Substitutions in a nanobody against a DUF3168 protein

The target was a DUF3168 domain-containing protein from Xaviernesmea, possibly just one domain of it: MSAAGPLQAALVAYLSADAPLTALIGAHGICDRLVPATTPRPYLRILDIDSRDISGDLMPLWEHGLRLLVVGPEGGHRVVETVAARLRLLLDNAALTLNGHHLASLACQSCRIRRDETLKGHVAELTLRAVTEPA

The starting nanobody, numbered sequentially along its chain: QVKLEESGGGLVQAGGSLRLSCAASGRTSSIGDMGWFRQTPGKERELVAAINVNSGYTHYADSVKGRFTISRDNAKSTVYLQMNSLKPEDTAVYYCAADDSDTYAQYWGPGTQVTVSS

The predicted pose of the binder on its target:
Amino acid sequence: MSAAGPLQAALVAYLSADAPLTALIGAHGICDRLVPATTPRPYLRILDIDSRDISGDLMPLWEHGLRLLVVGPEGGHRVVETVAARLRLLLDNAALTLNGHHLASLACQSCRIRRDETLKGHVAELTLRAVTEPA
Amino acid sequence: QVKLEESGGGLVQAGGSLRLSCAASGRTSSIGDMGWFRQTPGKERELVAAINVNSGYTHYADSVKGRFTISRDNAKSTVYLQMNSLKPEDTAVYYCAADDSDTYAQYWGPGTQVTVSS
Repeated sequence: MSAAGPLQAALVAYLSADAPLTALIGAHGICDRLVPATTPRPYLRILDIDSRDISGDLMPLWEHGLRLLVVGPEGGHRVVETVAARLRLLLDNAALTLNGHHLASLACQSCRIRRDETLKGHVAELTLRAVTEPA
Repeated sequence: QVKLEESGGGLVQAGGSLRLSCAASGRTSSIGDMGWFRQTPGKERELVAAINVNSGYTHYADSVKGRFTISRDNAKSTVYLQMNSLKPEDTAVYYCAADDSDTYAQYWGPGTQVTVSS
């Protein structure tokens, strides 16, 4: 059906398997769900996946915009930058295995680092573009 | 502002089932994750289950996997927690929570008591 769920699941599995990333954010640092207030920083969050049909002629193709957030402590610009750099290395052109779908492409589109007043810390927001088709 | 309102809690015998509902109202268009935490006296709230309302991706605490199912009805801005094979250890106040993927604000319901008797 929709590839968004399988895409999110594949992303979590792929990132959780990376030892350098988990050394930076901890074994439970990939937060693919609601984040408790006591969650140690830095941590990584998958914010959302927006999907749209880009099918041309005979083949269904879907485009997905993914938003990921690295959340760091107050004054933690450098640590957030380090995690974001690892994420860009891992995710640009990554090959993910999706249940019931084929990932045709995955690319990092942007990364912005800023201080966030709500979270009281530095954040890096990464946007990615994925294209999927039925397997 | 987002308001969350739980329903469906109560008293049930071990082995029984309950279904919790959480309706979100207000500015819900940028809510990304919704789910359930639970709390027993003297302990911190623990995540029970969560769903990304856009992707449908679900997450469960190990202690409830296979017994609880979270689902969504986006037309009603509502998520449900189906709790099967309930155990006395599941007794807690269950809180609905949601967060905004644009502002990162987090919202909480007032909580609903679930009591599982032996």

Every structure and binding outcome here was computed rather than measured.

The first trial combined G32L in the binder's CDR1 with D102E and Y104R in CDR3. G32 grazed the target's L47, D102 formed a salt bridge with its R67, and Y104 lay against its L47, L69, D116 and L119. Together, the substitutions were predicted to cause a large loss of binding. No reliable pose emerged. Placing a charge among three leucines may have been costly, but any of the changes could have contributed.

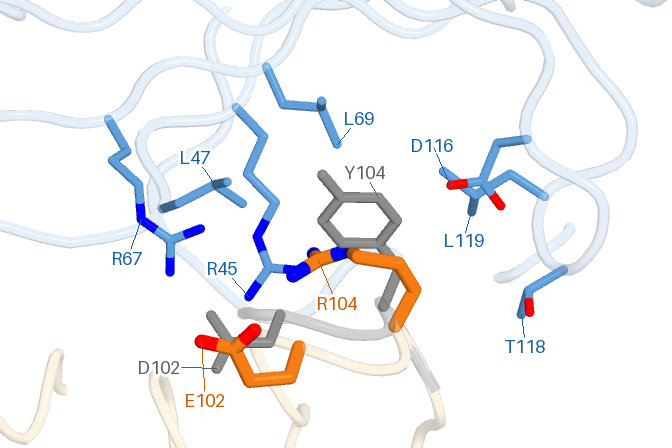
Y104R and D102E, with old side chains in gray, new ones in orange and target residues, including L47, R67, L69 and L119, in blue. The close-ups each come from a single predicted structure, whose polar contacts are dashed; a bond that most other predictions lack is treated as absent in the text.

The starting design remained the incumbent, the best so far, and next received Y57H, A98P and Y104D. Y57, in CDR2, touched the target's Q8 and A9 and hydrogen-bonded to its D32. A98, in CDR3, brushed the target's L34, and Y104 covered the leucine patch. This set probably impaired binding severely. The model could not place the binder with confidence, leaving the three effects unresolved.

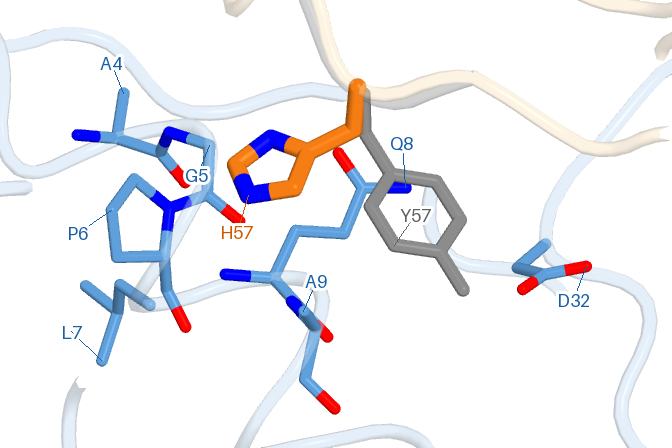
Y57H, overlaid on the earlier pose, near target residues Q8, A9 and D32.

Another trial paired Y104D with D99S, replacing both the tyrosine on the leucines and a CDR3 aspartate that touched the target's L34 and formed a salt bridge with its R45. Afterward, predicted affinity was far lower. Again there was no dependable pose. Losing a charge pair and an aromatic surface at once could explain that.

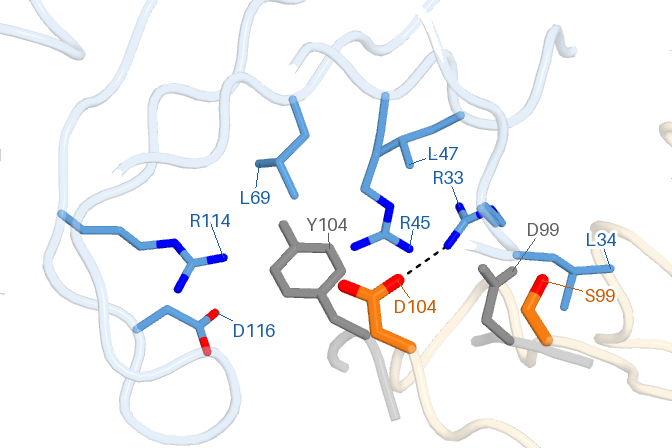
Y104D and D99S with target residues L34, R45, L47 and L69.

A105N changed a CDR3 alanine that only skimmed the target's T118. For this binder, modelled association was about on par with the incumbent. Asparagine made the same faint contact, suggesting that the position contributed little, and alanine stayed.

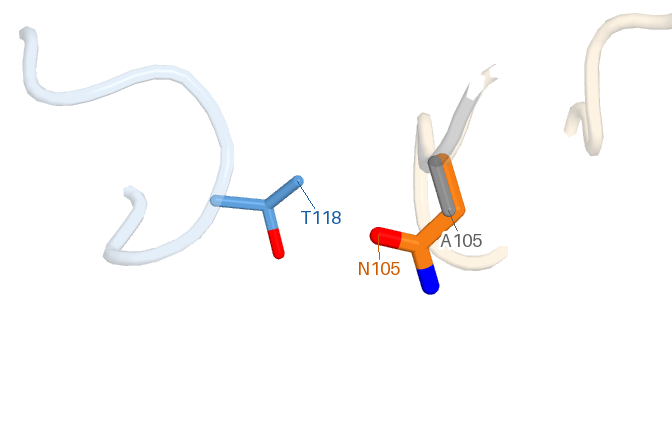
A105N beside the target's T118.

A50F, S101G and Y104K came together. A50, in CDR2, rested on the target's R33. S101, in CDR3, touched the target's L47 and hydrogen-bonded to its D48 and R67, near the patch under Y104. With these in the sequence, computed affinity was much lower. No convincing pose was found. Crowding by phenylalanine, a looser loop and a charge on the leucines were all possible causes.

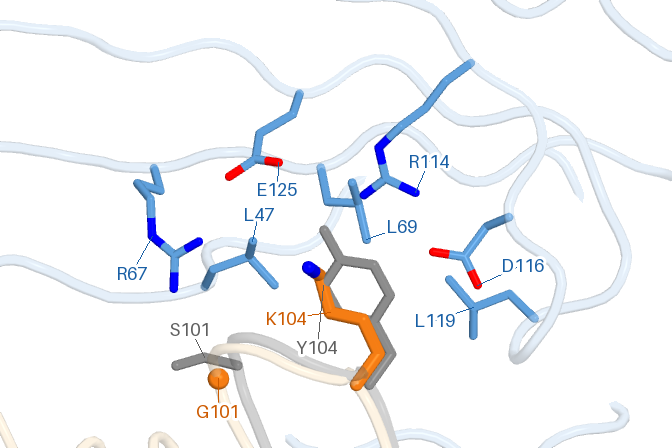
Y104K and S101G with target residues L47, R67, L69 and L119.

H59D replaced a CDR2 histidine that lay against the target's R33. The prediction was that it would make binding weaker. The aspartate kept that contact but sat close to the target's D32, so repulsion between the two acids likely outweighed any attraction to the arginine.

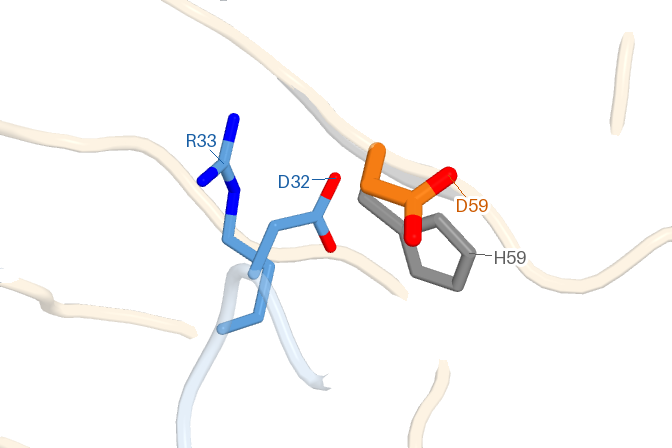
H59D with the target's D32 and R33.

Y57I removed the tyrosine that touched the target's Q8 and A9 and hydrogen-bonded to its D32. The predicted result was an improvement in binding, and this design became the incumbent. Isoleucine nestled against the target's A4, G5, Q8 and R33, with its backbone hydrogen-bonding to R33. A smaller side chain may have fitted better against this helix, even though the binder's S55 lost its hydrogen bond to Q8.

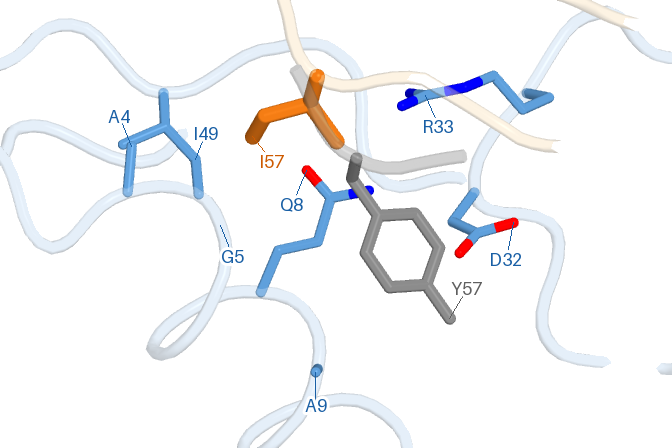
Y57I among target residues A4, G5, Q8, D32 and R33.

The next trial added D33S and A50V. The binder's D33, in CDR1, touched the target's L34 and formed a salt bridge with its R45, while A50 rested on its R33. The pair probably weakened binding greatly. Serine touched the target's R33 and L34 but lacked the salt bridge, and valine met its D32 and L34. The binder's D102 also lost its bridge to R67, so the disturbance seemed to reach CDR3.

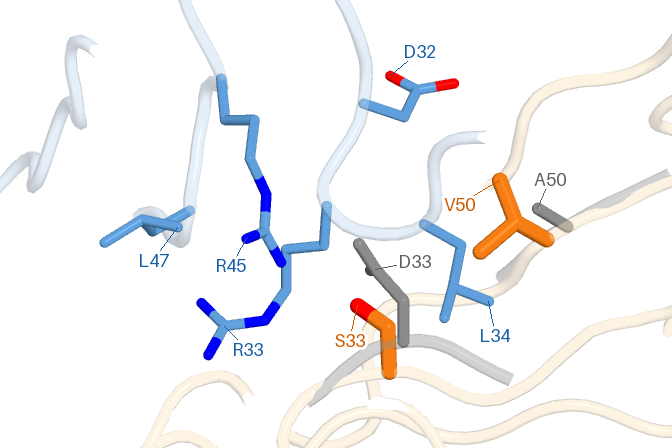
D33S and A50V with target residues D32, R33, L34 and R45.

D33Y changed the same salt-bridging aspartate, alongside N54S at a CDR2 position with no consistent target contact. After both, predicted affinity was higher, and both were carried forward. Tyrosine spread across the target's D32, R33, L34, R45 and I46 and hydrogen-bonded to the I46 backbone. Serine reached the target's D48 and I49, bonding to the I49 backbone. The salt bridge was apparently dispensable when broader packing and bonds to a target strand took its place.

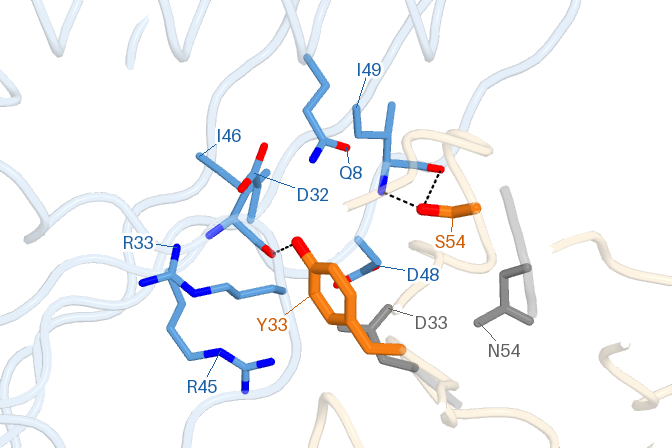
D33Y and N54S with target residues R33, R45, I46, D48 and I49.

Y104E, on its own, replaced the tyrosine that now touched the target's L69, D116 and L119. Modelled association was strongly disfavored relative to the incumbent. There was no trustworthy pose. Glutamate presumably suited neither the leucines nor the acidic D116. This tied a loss to position 104 alone and fitted the earlier trials that put a charge there.

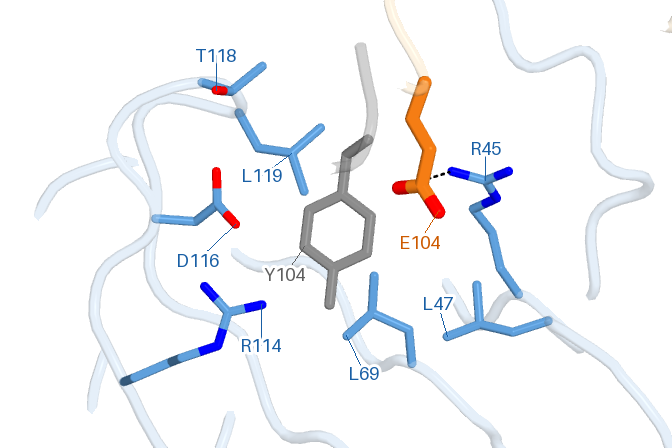
Y104E with target residues L69, D116 and L119.

S54N reversed the change that had brought serine against the target's D48 and the I49 backbone. Once asparagine was back, computed affinity was lower. Position 54 lost its hold on the target, and the binder's N52 lost a hydrogen bond to Q8. Serine therefore seemed useful in its own right, perhaps because its short side chain fitted close to the strand.

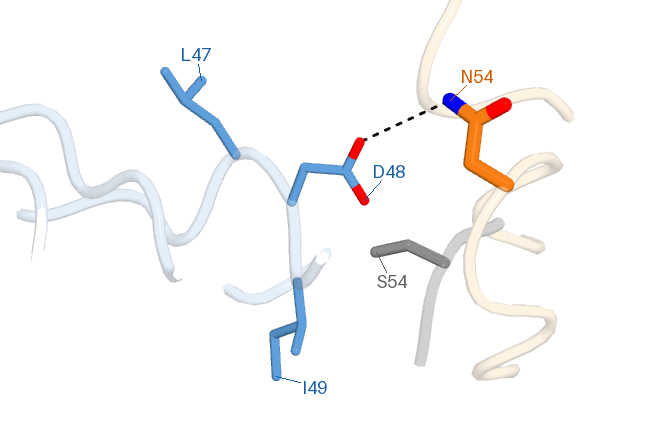
S54N with the target's L47, D48 and I49.

Q106M replaced a CDR3 glutamine that hydrogen-bonded to the backbone of the target's V35. On this prediction, binding would be essentially no different. Methionine lay against the target's L34 instead, apparently an even trade of a polar contact for a nonpolar one. The incumbent was kept.

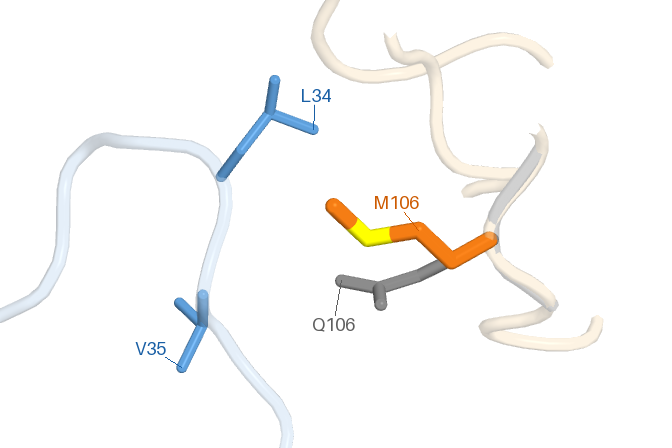
Q106M with the target's L34 and V35.

Q106M then returned with I57G and D100S. Besides the glutamine's bond to the target's V35, this affected I57, which touched its G5 and Q8, and D100, a CDR3 residue without lasting contacts. The three were predicted to improve binding, giving a new incumbent. Glycine hardly met the target, S100 stayed clear of it, and methionine again touched L34. However, the binder's S55 gained a backbone hydrogen bond to the target's G5, and H59 gained a hydrogen bond to its D32. Removing bulk may have let CDR2 settle closer, though no single substitution could be credited.

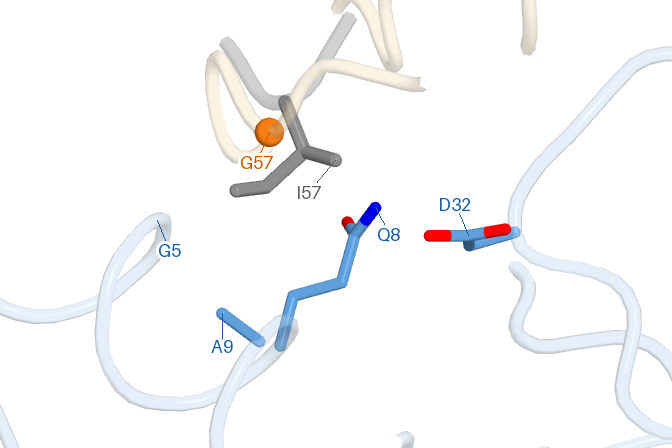
I57G with target residues G5, Q8, A9 and D32.

S54L replaced the serine that touched the target's D48 and bonded to its I49 backbone. It probably impaired binding drastically. The binder no longer had a well-defined pose. Leucine could not supply the side-chain hydrogen bond and, like asparagine, may have been too large.

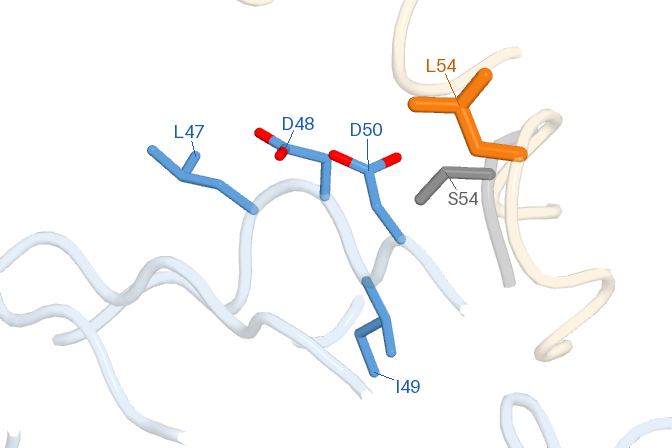
S54L, overlaid on the earlier pose, near target residues D48, I49 and D50.

Y33H was tried with M106Y. Y33 covered the target's D32, R33 and L34 and bonded to its I46 backbone, while M106 touched its L34. Predicted affinity afterward was much lower. Histidine kept only the R33 and L34 contacts, whereas Y106 touched L34 and V35 and bonded to the V35 backbone. The shorter ring's failure to reach I46 was a plausible cause, but the two changes were not separated.

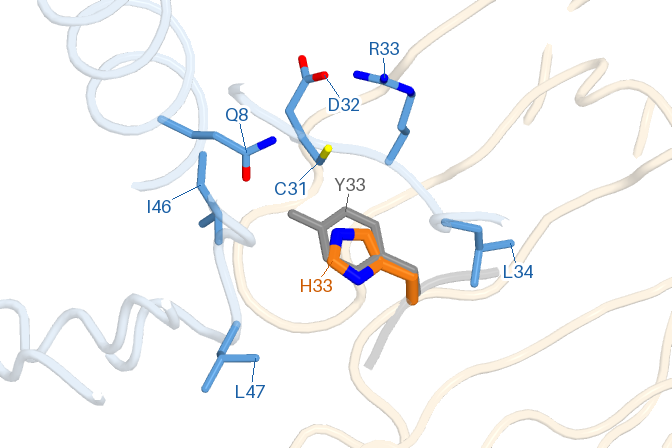
Y33H with target residues D32, R33, L34 and I46.

The best design carried D33Y, N54S, I57G (originally Y57), D100S and Q106M, and was predicted to bind far better than the start, with a confidently modelled interface: QVKLEESGGGLVQAGGSLRLSCAASGRTSSIGYMGWFRQTPGKERELVAAINVSSGGTHYADSVKGRFTISRDNAKSTVYLQMNSLKPEDTAVYYCAADSSDTYAMYWGPGTQVTVSS

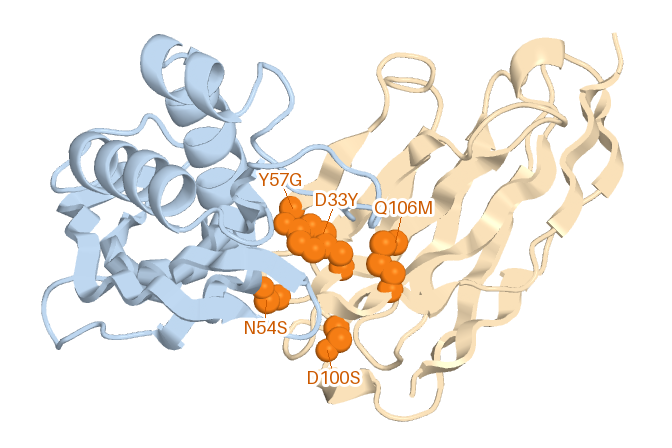
The final complex, with the target in pale blue, the binder in pale orange and side chains that differ from the start as orange spheres.

Against this target, the predictions favored tyrosine at binder position 104, over the target's L69 and L119, and tyrosine at 33, spanning its D32 to L34 and reaching the I46 backbone. They favored a compact CDR2, with serine at 54 bonding to the target's I49 backbone, something smaller than tyrosine at 57, and histidine at 59 beside its D32. The binder's N52 and S55 supplied further hydrogen bonds, D99 paired with the target's R45, and framework residues F37 and L47 rested on the target's R33 to P36 loop, though none of these was tested alone. Position 105 tolerated asparagine, and 106 accepted glutamine or methionine. The predictions argued against a charge at 104, an acid at 59 and larger side chains at 54, and, less certainly, against added bulk at 50.